Target, L-arabinolactonase: MTVEIFSSVPCKLGEGPLWHPVRNQLFWFDILGQKMISKEGDAERTWQFDECHSAAGWVDRDTLLLASETGLWQFDLLTEKRTLLCPLEADNPTTRSNDGRADPWGGFWIGTMGFNADPKAGAIYRFYRGELRQLVPDVTISNAICFAPDRSCAYYVDTEVGRIMRQSLAAEDGWPEGDPTVFLDLSAEDFGVDGAVVDRHGNLWNAQWGAGRVVCYDPNGAVLETISLPTPQTTCPAFGGTTLSTLYITSAADGIDVAPAGCTFVVTTGASGQPEHPVIL

Starting minibinder: MELRGPPQTFIIYNHRDGEDWVAKVTVYEYEDDDPDYFRRYYYYEYTNDRGEYEEEITERRVRYQ

Structure prediction before any mutation:
């Protein structure tokens, strides 16, 4: 496999890649640069905000849900107007949003964290049918939020802990059922367990911060594949392309002053992803 | 200061110490003296772990996009 640069926009903290299946277009964030980025053909576009934004879901062709330091927002791609859907720790100036993803039932899962990764300062929430509910308290660095293709479970991690959890979900409405279990214990490793996505076959693809790679694990936790990236701070993968066989990988330049840190990379895989689920507002 | 529109109300559910904790948040937006900005107030109402009603107000100055 040949890893290439998809975008050379140097993100301080590239995160939250979202393949919009109706637009056939990748959106991603530079969290610390306070911007969302996308590419249409060869033309790159940037939306600058006055606070950090970290994750998105798609609602329809012209509408996204965006997560920020202070809220979840409906974002109109035509007018570029943000409309508040729900406050998100807006009373806490020391926290921001981090990883997030739409779930199979039209909800949106979103994690928070301290700006300085303060221990246990964040949480993971679900926004569903107009209400925000906390699912996991006392999270330091929320990451790896993704869903099995059979709708049986969610995965998530606290990067500070390094154990990817598996959480069974109710078939009818996607609420957590019972206690989470450990899917994969990487706590003894010397890298950060960052963003993840589950492919169409149920395999989990995880970006490993500091190790410069994305690793694919089967449902039993066995390594199936490793993709090396030309920079150590890999953050999050996302499947895209018309067949969902293209893997996009964001990275962070914060603390590294050497190209290609902060670029967004692309590689064609032998696997296919799941279409990202829409958020139903 | 004048309201920029009707207030919006949200219900937020948190889980702490084995109990659900519910906050009602009303968001008010007012015009700022500076035309490049408006002000957003988050008015939280909730019952704490001791069964006491509490309210908190947070203000943010927001720049027009």
């Amino acid at each position: 496999m040949t890893v290439e640069i998809f975008s050379s926009v140097p993100c301080k903290l590239g995160e939250g890649p979202l393949w919009h299946p109706v637009r056939n277009q990748l959106f991603w964030f530079d969290i610390l640069g306070q911007k969302m980025i996308s590419k249409e053909g060869d033309a790159e576009r940037t939306w600058q905000f006055d606070e950090c934004h970290s994750a998105a879901g798609w609602v329809d062709r012209d509408t996204l849900l965006l997560a920020s330091e202070t809220g979840l927002w409906q974002f109109d791609l035509l007018t570029e107007k943000r409309t508040l859907l729900c406050p998100l720790e807006a009373d806490n100036p020391t926290t921001r949003s981090n990883d997030g993803r739409a779930d199979p039932w039209g909800g949106f899962w979103i994690g928070t964290m301290g700006f300085n990764a303060d221990p246990k300062a964040g949480a993971i929430y679900r926004f569903y049918r107009g209400e925000l509910r906390q699912l996991v308290p006392d999270v330091t660095i929320s990451n790896a939020i993704c869903f099995a293709p059979d709708r049986s479970c969610a995965y998530y991690v606290d990067t500070e802990v390094g154990r990817i959890m598996r959480q069974s979900l109710a078939a009818e409405d996607g609420w957590p059922e019972g206690d989470p279990t450990v899917f994969l214990d990487l706590s003894a490793e010397d890298f950060g367990v960052d963003g993840a996505v589950v492919d169409r076959h149920g395999n989990l693809w995880n970006a490993q911060w500091g190790a410069g790679r994305v690793v694919c694990y089967d449902p039993n936790g066995a390594v199936l594949e490793t993709i090396s990236l030309p920079t150590p701070q890999t953050t999050c993968p996302a499947f895209g392309g018309t067949t969902l066989s293209t893997l996009y990988i964001t990275s962070a330049a914060d603390g590294i002053d050497v190209a290609p840190a902060g670029c967004t990379f692309v590689v064609t895989t032998g696997a296919s992803g799941q279409p990202e689920h829409p958020v139903i507002l | 200061m004048e309201l920029r529109g009707p207030p919006q109300t949200f219900i937020i559910y948190n889980h702490r110490d084995g109990e659900d904790w519910v906050a009602k948040v009303t968001v008010y937006e007012y015009e700022d003296d500076d035309p490049d900005y408006f002000r957003r107030y988050y008015y939280y109402e909730y019952t704490n772990d001791r069964g006491e009603y509490e309210e908190e107000i947070t203000e943010r100055r927001v720049r027009y996009q």

Every structure and outcome here reflects a prediction model's view of the interface, and none was measured in a lab.

The first candidate was Gln65Trp. Gln65, the binder's last residue, only grazed the target's Gln48, Phe49 and Asp50. Scoring Gln65Trp suggested poorer predicted binding than the starting design, which remained the incumbent. The mutant could not be placed reliably on the target, and such faint original contacts do not explain why.

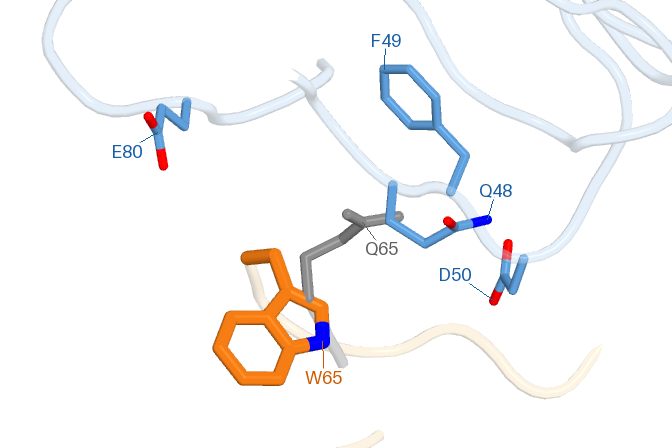
Gln65Trp near the target's Gln48, Phe49 and Asp50, with the old side chain gray, the new one orange and target residues blue. Each close-up shows one of several predicted models, with close polar atoms joined by dashes; some don't hold up in repeat predictions, and the text doesn't count them.

Next came Phe10Leu + Arg40Tyr. Phe10, in the binder's first strand, lay across target residues Leu84 to Pro87, while Arg40, in the third, rested on the target's Trp73 near the like-charged Arg82. The sequence containing both was predicted to bind more loosely. Its placement was uncertain. Leucine may have covered the hydrophobic patch less fully, but either mutation could have been responsible.

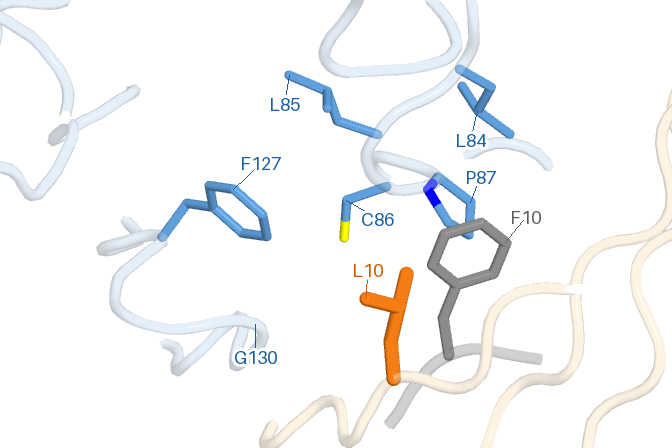
Phe10Leu beside target residues Leu84 to Pro87.

Arg60Glu reversed the charge of a fourth-strand residue that leaned on the target's Thr70. Predicted binding after Arg60Glu was reduced. No dependable complex emerged, perhaps because the site preferred a positive side chain, although contact with a neutral threonine does not establish that.

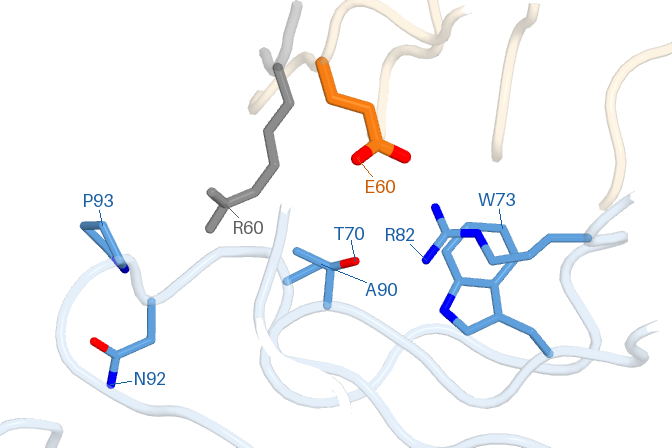
Arg60Glu with the target's Thr70, Trp73 and Arg82.

Arg60Lys changed the same neighbor of Thr70 while keeping its charge. The model indicated that it might make the binder far more potent at binding, and it became the incumbent. Lys60 still met Thr70, and the binder's Ile12 gained contact with the target's Pro87. The slimmer side chain may have let the binder's sheet settle more closely.

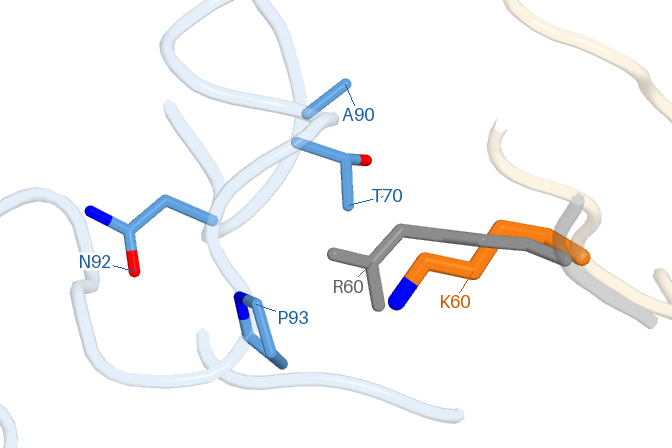
Arg60Lys with the target's Thr70 and Ala90.

Asp20Met replaced a second-strand residue that formed a salt bridge with the target's Arg133. In the prediction, this mutant looked like a step backward. Met20 only brushed Arg133, so a charge pair had probably been given up for little hydrophobic contact in return.

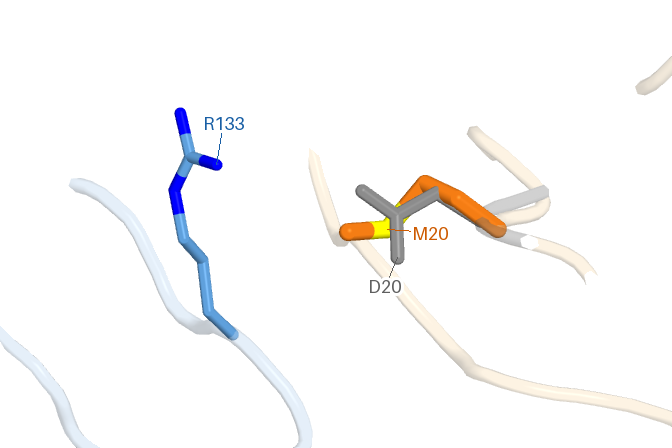
Asp20Met beside the target's Arg133.

Lys60Tyr put an aromatic ring where lysine lay against the target's Thr70. Scoring it suggested much poorer predicted binding. The model found no convincing arrangement. Tyrosine is both bulkier and uncharged, and either property could have mattered.

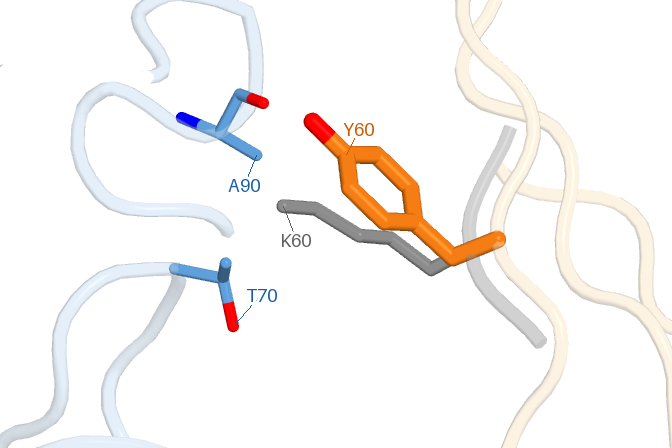
Lys60Tyr, laid onto the incumbent's pose, with the target's Thr70 and Ala90.

Tyr44His + Gln65Met followed. Tyr44, in the third strand, hydrogen-bonded to the backbone of the target's Ala90 and rested against Asp91, while Gln65 skimmed the target's Gln48 and Glu80. The sequence containing this pair was expected to bind far more loosely. It had no trustworthy docked position. Histidine's shorter reach was a plausible cause, but the pairing left that unproven.

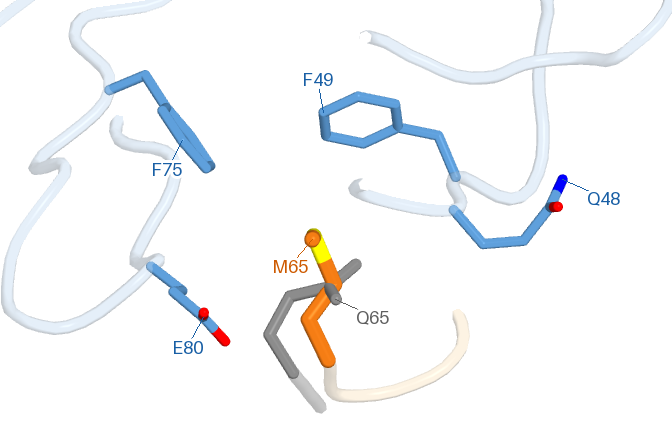
Gln65Met near the target's Gln48, Phe49 and Glu80.

Tyr44Phe removed only the hydroxyl from the ring that met the target's Ala90 and Asp91. Computed binding after Tyr44Phe was sharply reduced. The binder could no longer be positioned with confidence. Since the ring remained, the hydroxyl's hydrogen bond to this target loop was probably an important anchor.

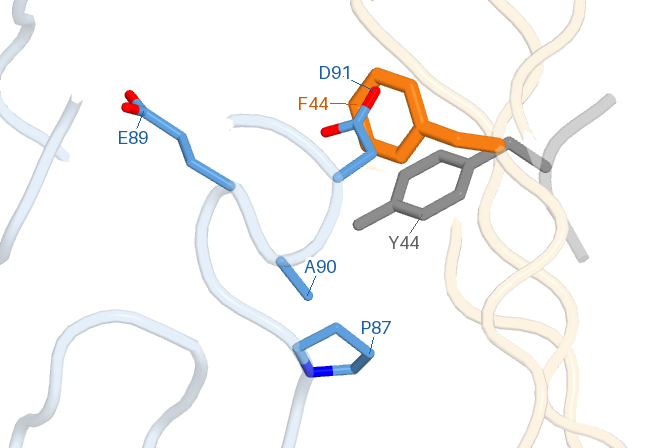
Tyr44Phe at the target's Glu89, Ala90 and Asp91.

His15Asn + Lys60Gln altered a first-strand residue whose backbone hydrogen-bonded to the target's Gln134, along with the lysine against Thr70. Together they were predicted to leave the binder far less potent than the incumbent. The binding mode was unresolved. Asparagine could in principle keep a backbone bond, which cast suspicion on the lost lysine, but neither mutation was tried alone.

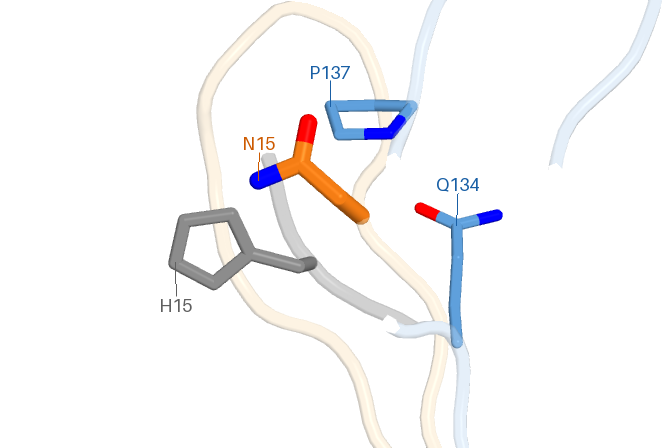
His15Asn with the target's Gln134 and Pro137.

Glu56Lys + Thr58Val changed neighboring side chains on the fourth strand. Glu56 sat near the target's like-charged Asp91, and Thr58 touched that same residue. The double mutant looked like an improvement in the model and became the incumbent. Lys56 formed a salt bridge with Asp91 and a hydrogen bond to its backbone, and Val58 stayed against it, though the binder's Ile12 lost contact with Pro87. Turning repulsion into attraction probably helped, but this comparison could not divide the credit.

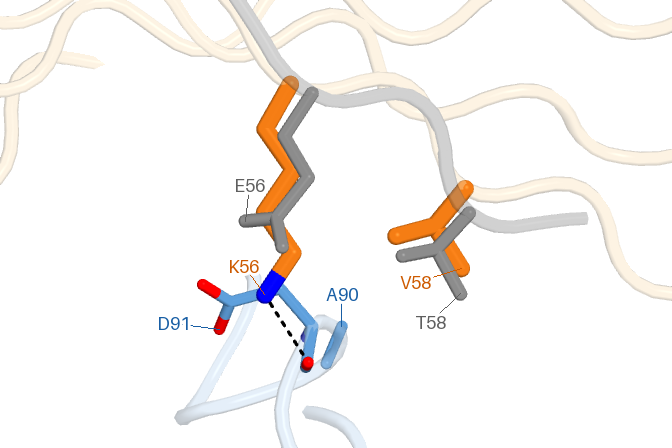
Glu56Lys + Thr58Val with the target's Ala90 and Asp91.

Val58Thr restored threonine at the spot where valine touched the target's Asp91, leaving Lys56 in place. Scoring it suggested poorer predicted binding, so valine stayed. Thr58 kept that contact and hydrogen-bonded to the backbone of Ala90. The binder's Tyr44 gained contact with Ala90 but lost a hydrogen bond to the Asp91 backbone, and its His15 reached the target's Trp175 and Pro176. Valine thus contributed in its own right, possibly because a hydroxyl here disturbed Tyr44's hold on the loop.

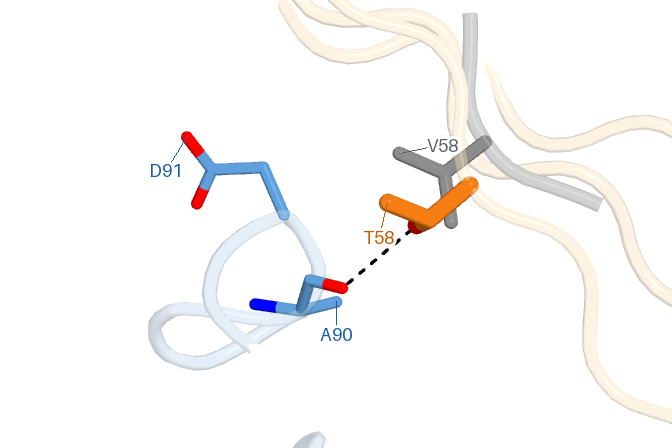
Val58Thr with the target's Ala90 and Asp91.

Val27Ile added one carbon to a second-strand residue seated against the target's Leu84. The sequence containing it was predicted to bind much more loosely. No credible complex was found, which hinted that this hydrophobic contact had little room to spare.

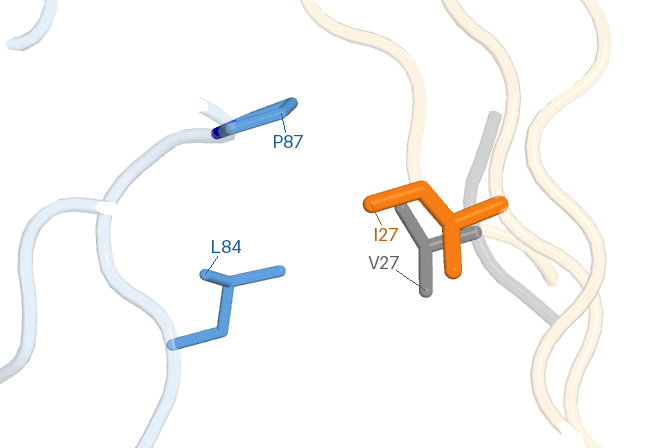
Val27Ile with the target's Leu84 and Pro87.

Tyr13Asp + Lys60Leu came next. Tyr13 lay against the target's Glu131 and Arg133, and its backbone paired with Leu132 and Gln134, joining the binder's first strand to a target strand. Lys60 touched Thr70. Modelled binding after these mutations was greatly reduced. The binder adopted a different pose, with Asp13 just grazing the target's Ile5 and Leu60 against Pro232. Either substitution might have dislodged it.

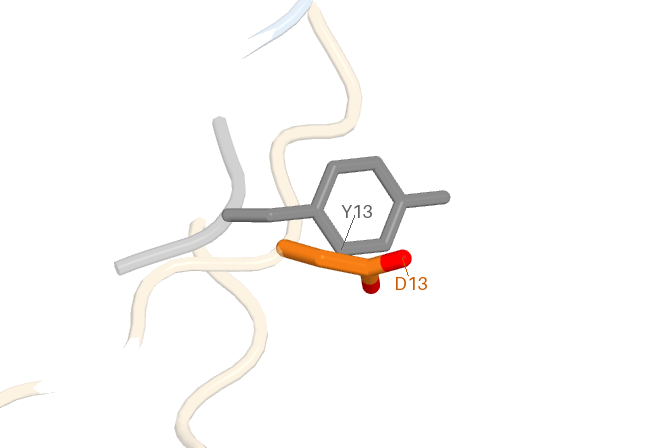
Tyr13Asp, with the incumbent superimposed on the candidate's pose and no target residue close enough to be drawn.

Tyr13Lys changed only the strand-pairing residue, whose ring met the target's Glu131 and Arg133. The prediction was for a far less potent binder. Its position on the target was unreliable. Lysine could have complemented Glu131, but it may have been repelled by Arg133, and it lacked the flat ring that probably supported the strand pairing.

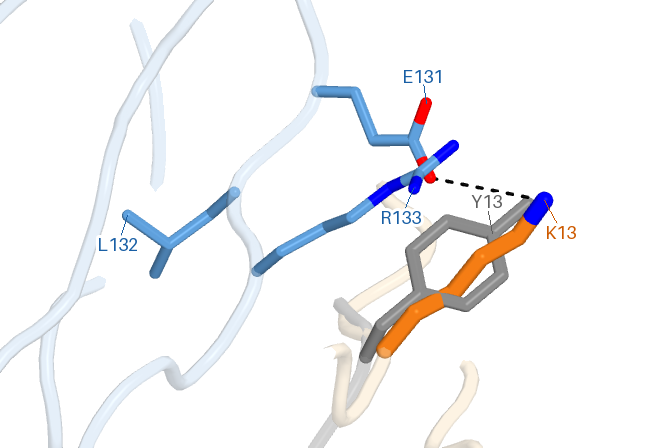
Tyr13Lys with the target's Glu131, Leu132 and Arg133.

Gln8Glu + Tyr13Arg combined a change at a first-strand residue that scarcely reached the target's Leu84 with another replacement of the ring on Glu131 and Arg133. This mutant looked like a large step backward in the model. It too lacked a well-defined placement. A contribution from Glu8 could not be excluded, but the result fitted a preference for tyrosine over charged residues at position 13.

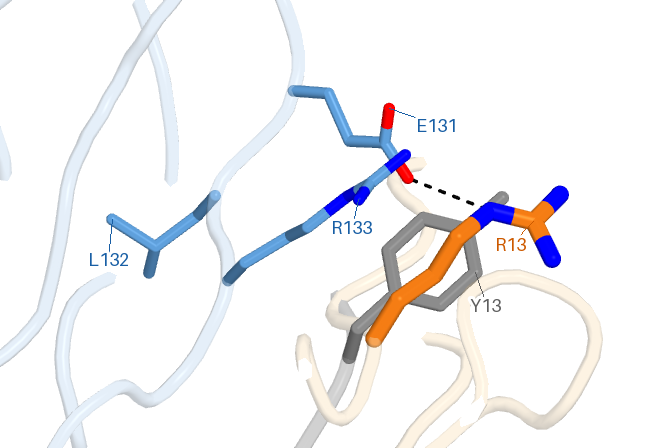
Tyr13Arg with the target's Glu131, Leu132 and Arg133.

Asn14Leu replaced a first-strand residue that made only light contact with the target's Tyr125 and Gln134. Scoring it suggested much better predicted binding, and it became the incumbent. Leu14 rested firmly against Gln134. Elsewhere on the binder, Ile12 regained the target's Pro87 and Tyr46 hydrogen-bonded to Asp91, while Lys56 lost its salt bridge. Leucine's larger nonpolar surface and greater tolerance of strand geometry may have steadied the paired strands.

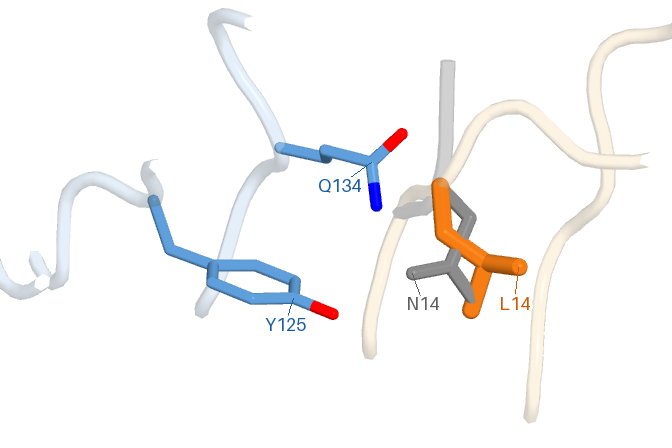
Asn14Leu with the target's Tyr125 and Gln134.

Tyr44Arg exchanged the tyrosine that touched the target's Asp91 and hydrogen-bonded to the backbone of both Ala90 and Asp91. The sequence containing it was expected to bind more loosely, and it was not kept. Arg44 lay against Asp91 and formed a salt bridge with it, and the binder's Lys56 recovered its own. These charge pairs apparently could not make up for tyrosine's backbone hydrogen bonds, in keeping with the phenylalanine result.

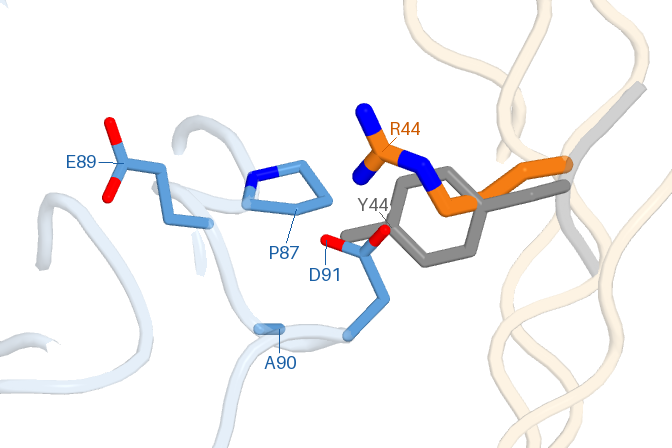
Tyr44Arg at the target's Glu89, Ala90 and Asp91.

The best design carried Asn14Leu + Glu56Lys + Thr58Val + Arg60Lys. Its interface was modelled confidently, and it was predicted to bind far better than the starting design.

Final sequence: MELRGPPQTFIIYLHRDGEDWVAKVTVYEYEDDDPDYFRRYYYYEYTNDRGEYEEKIVEKRVRYQ

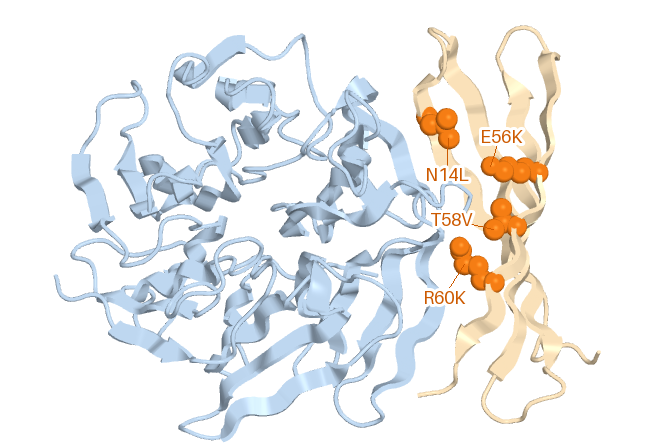
The final complex, with the target pale blue, the binder pale orange and the side chains that differ from the start as orange spheres.

The predictions favored a binder whose first strand paired with the target's Leu132 to Gln134 through the backbones of Ile11, Tyr13 and His15, with tyrosine at position 13 and leucine at 14. Next to it, the target's Leu84 to Pro87 was covered by the binder's hydrophobic Phe10, Ile12, Val25 and Val27, together with Tyr42. Even isoleucine at 27 was disfavored. An acidic residue at binder position 20 also fared better than methionine, although its salt bridge to Arg133 was not among the final design's main contacts.

At the target's Ala90 and Asp91 loop, the model preferred hydrogen bonds from the binder's Tyr44, Tyr46 and Lys56, with nonpolar valine at 58. Against the target's Thr70, lysine was the best residue tried at binder position 60. The predictions argued against a charge at 13, loss of the hydroxyl at 44, an acidic or aromatic residue at 60 and tryptophan at 65, and against trading hydrogen bonds to the loop's backbone for salt bridges to Asp91.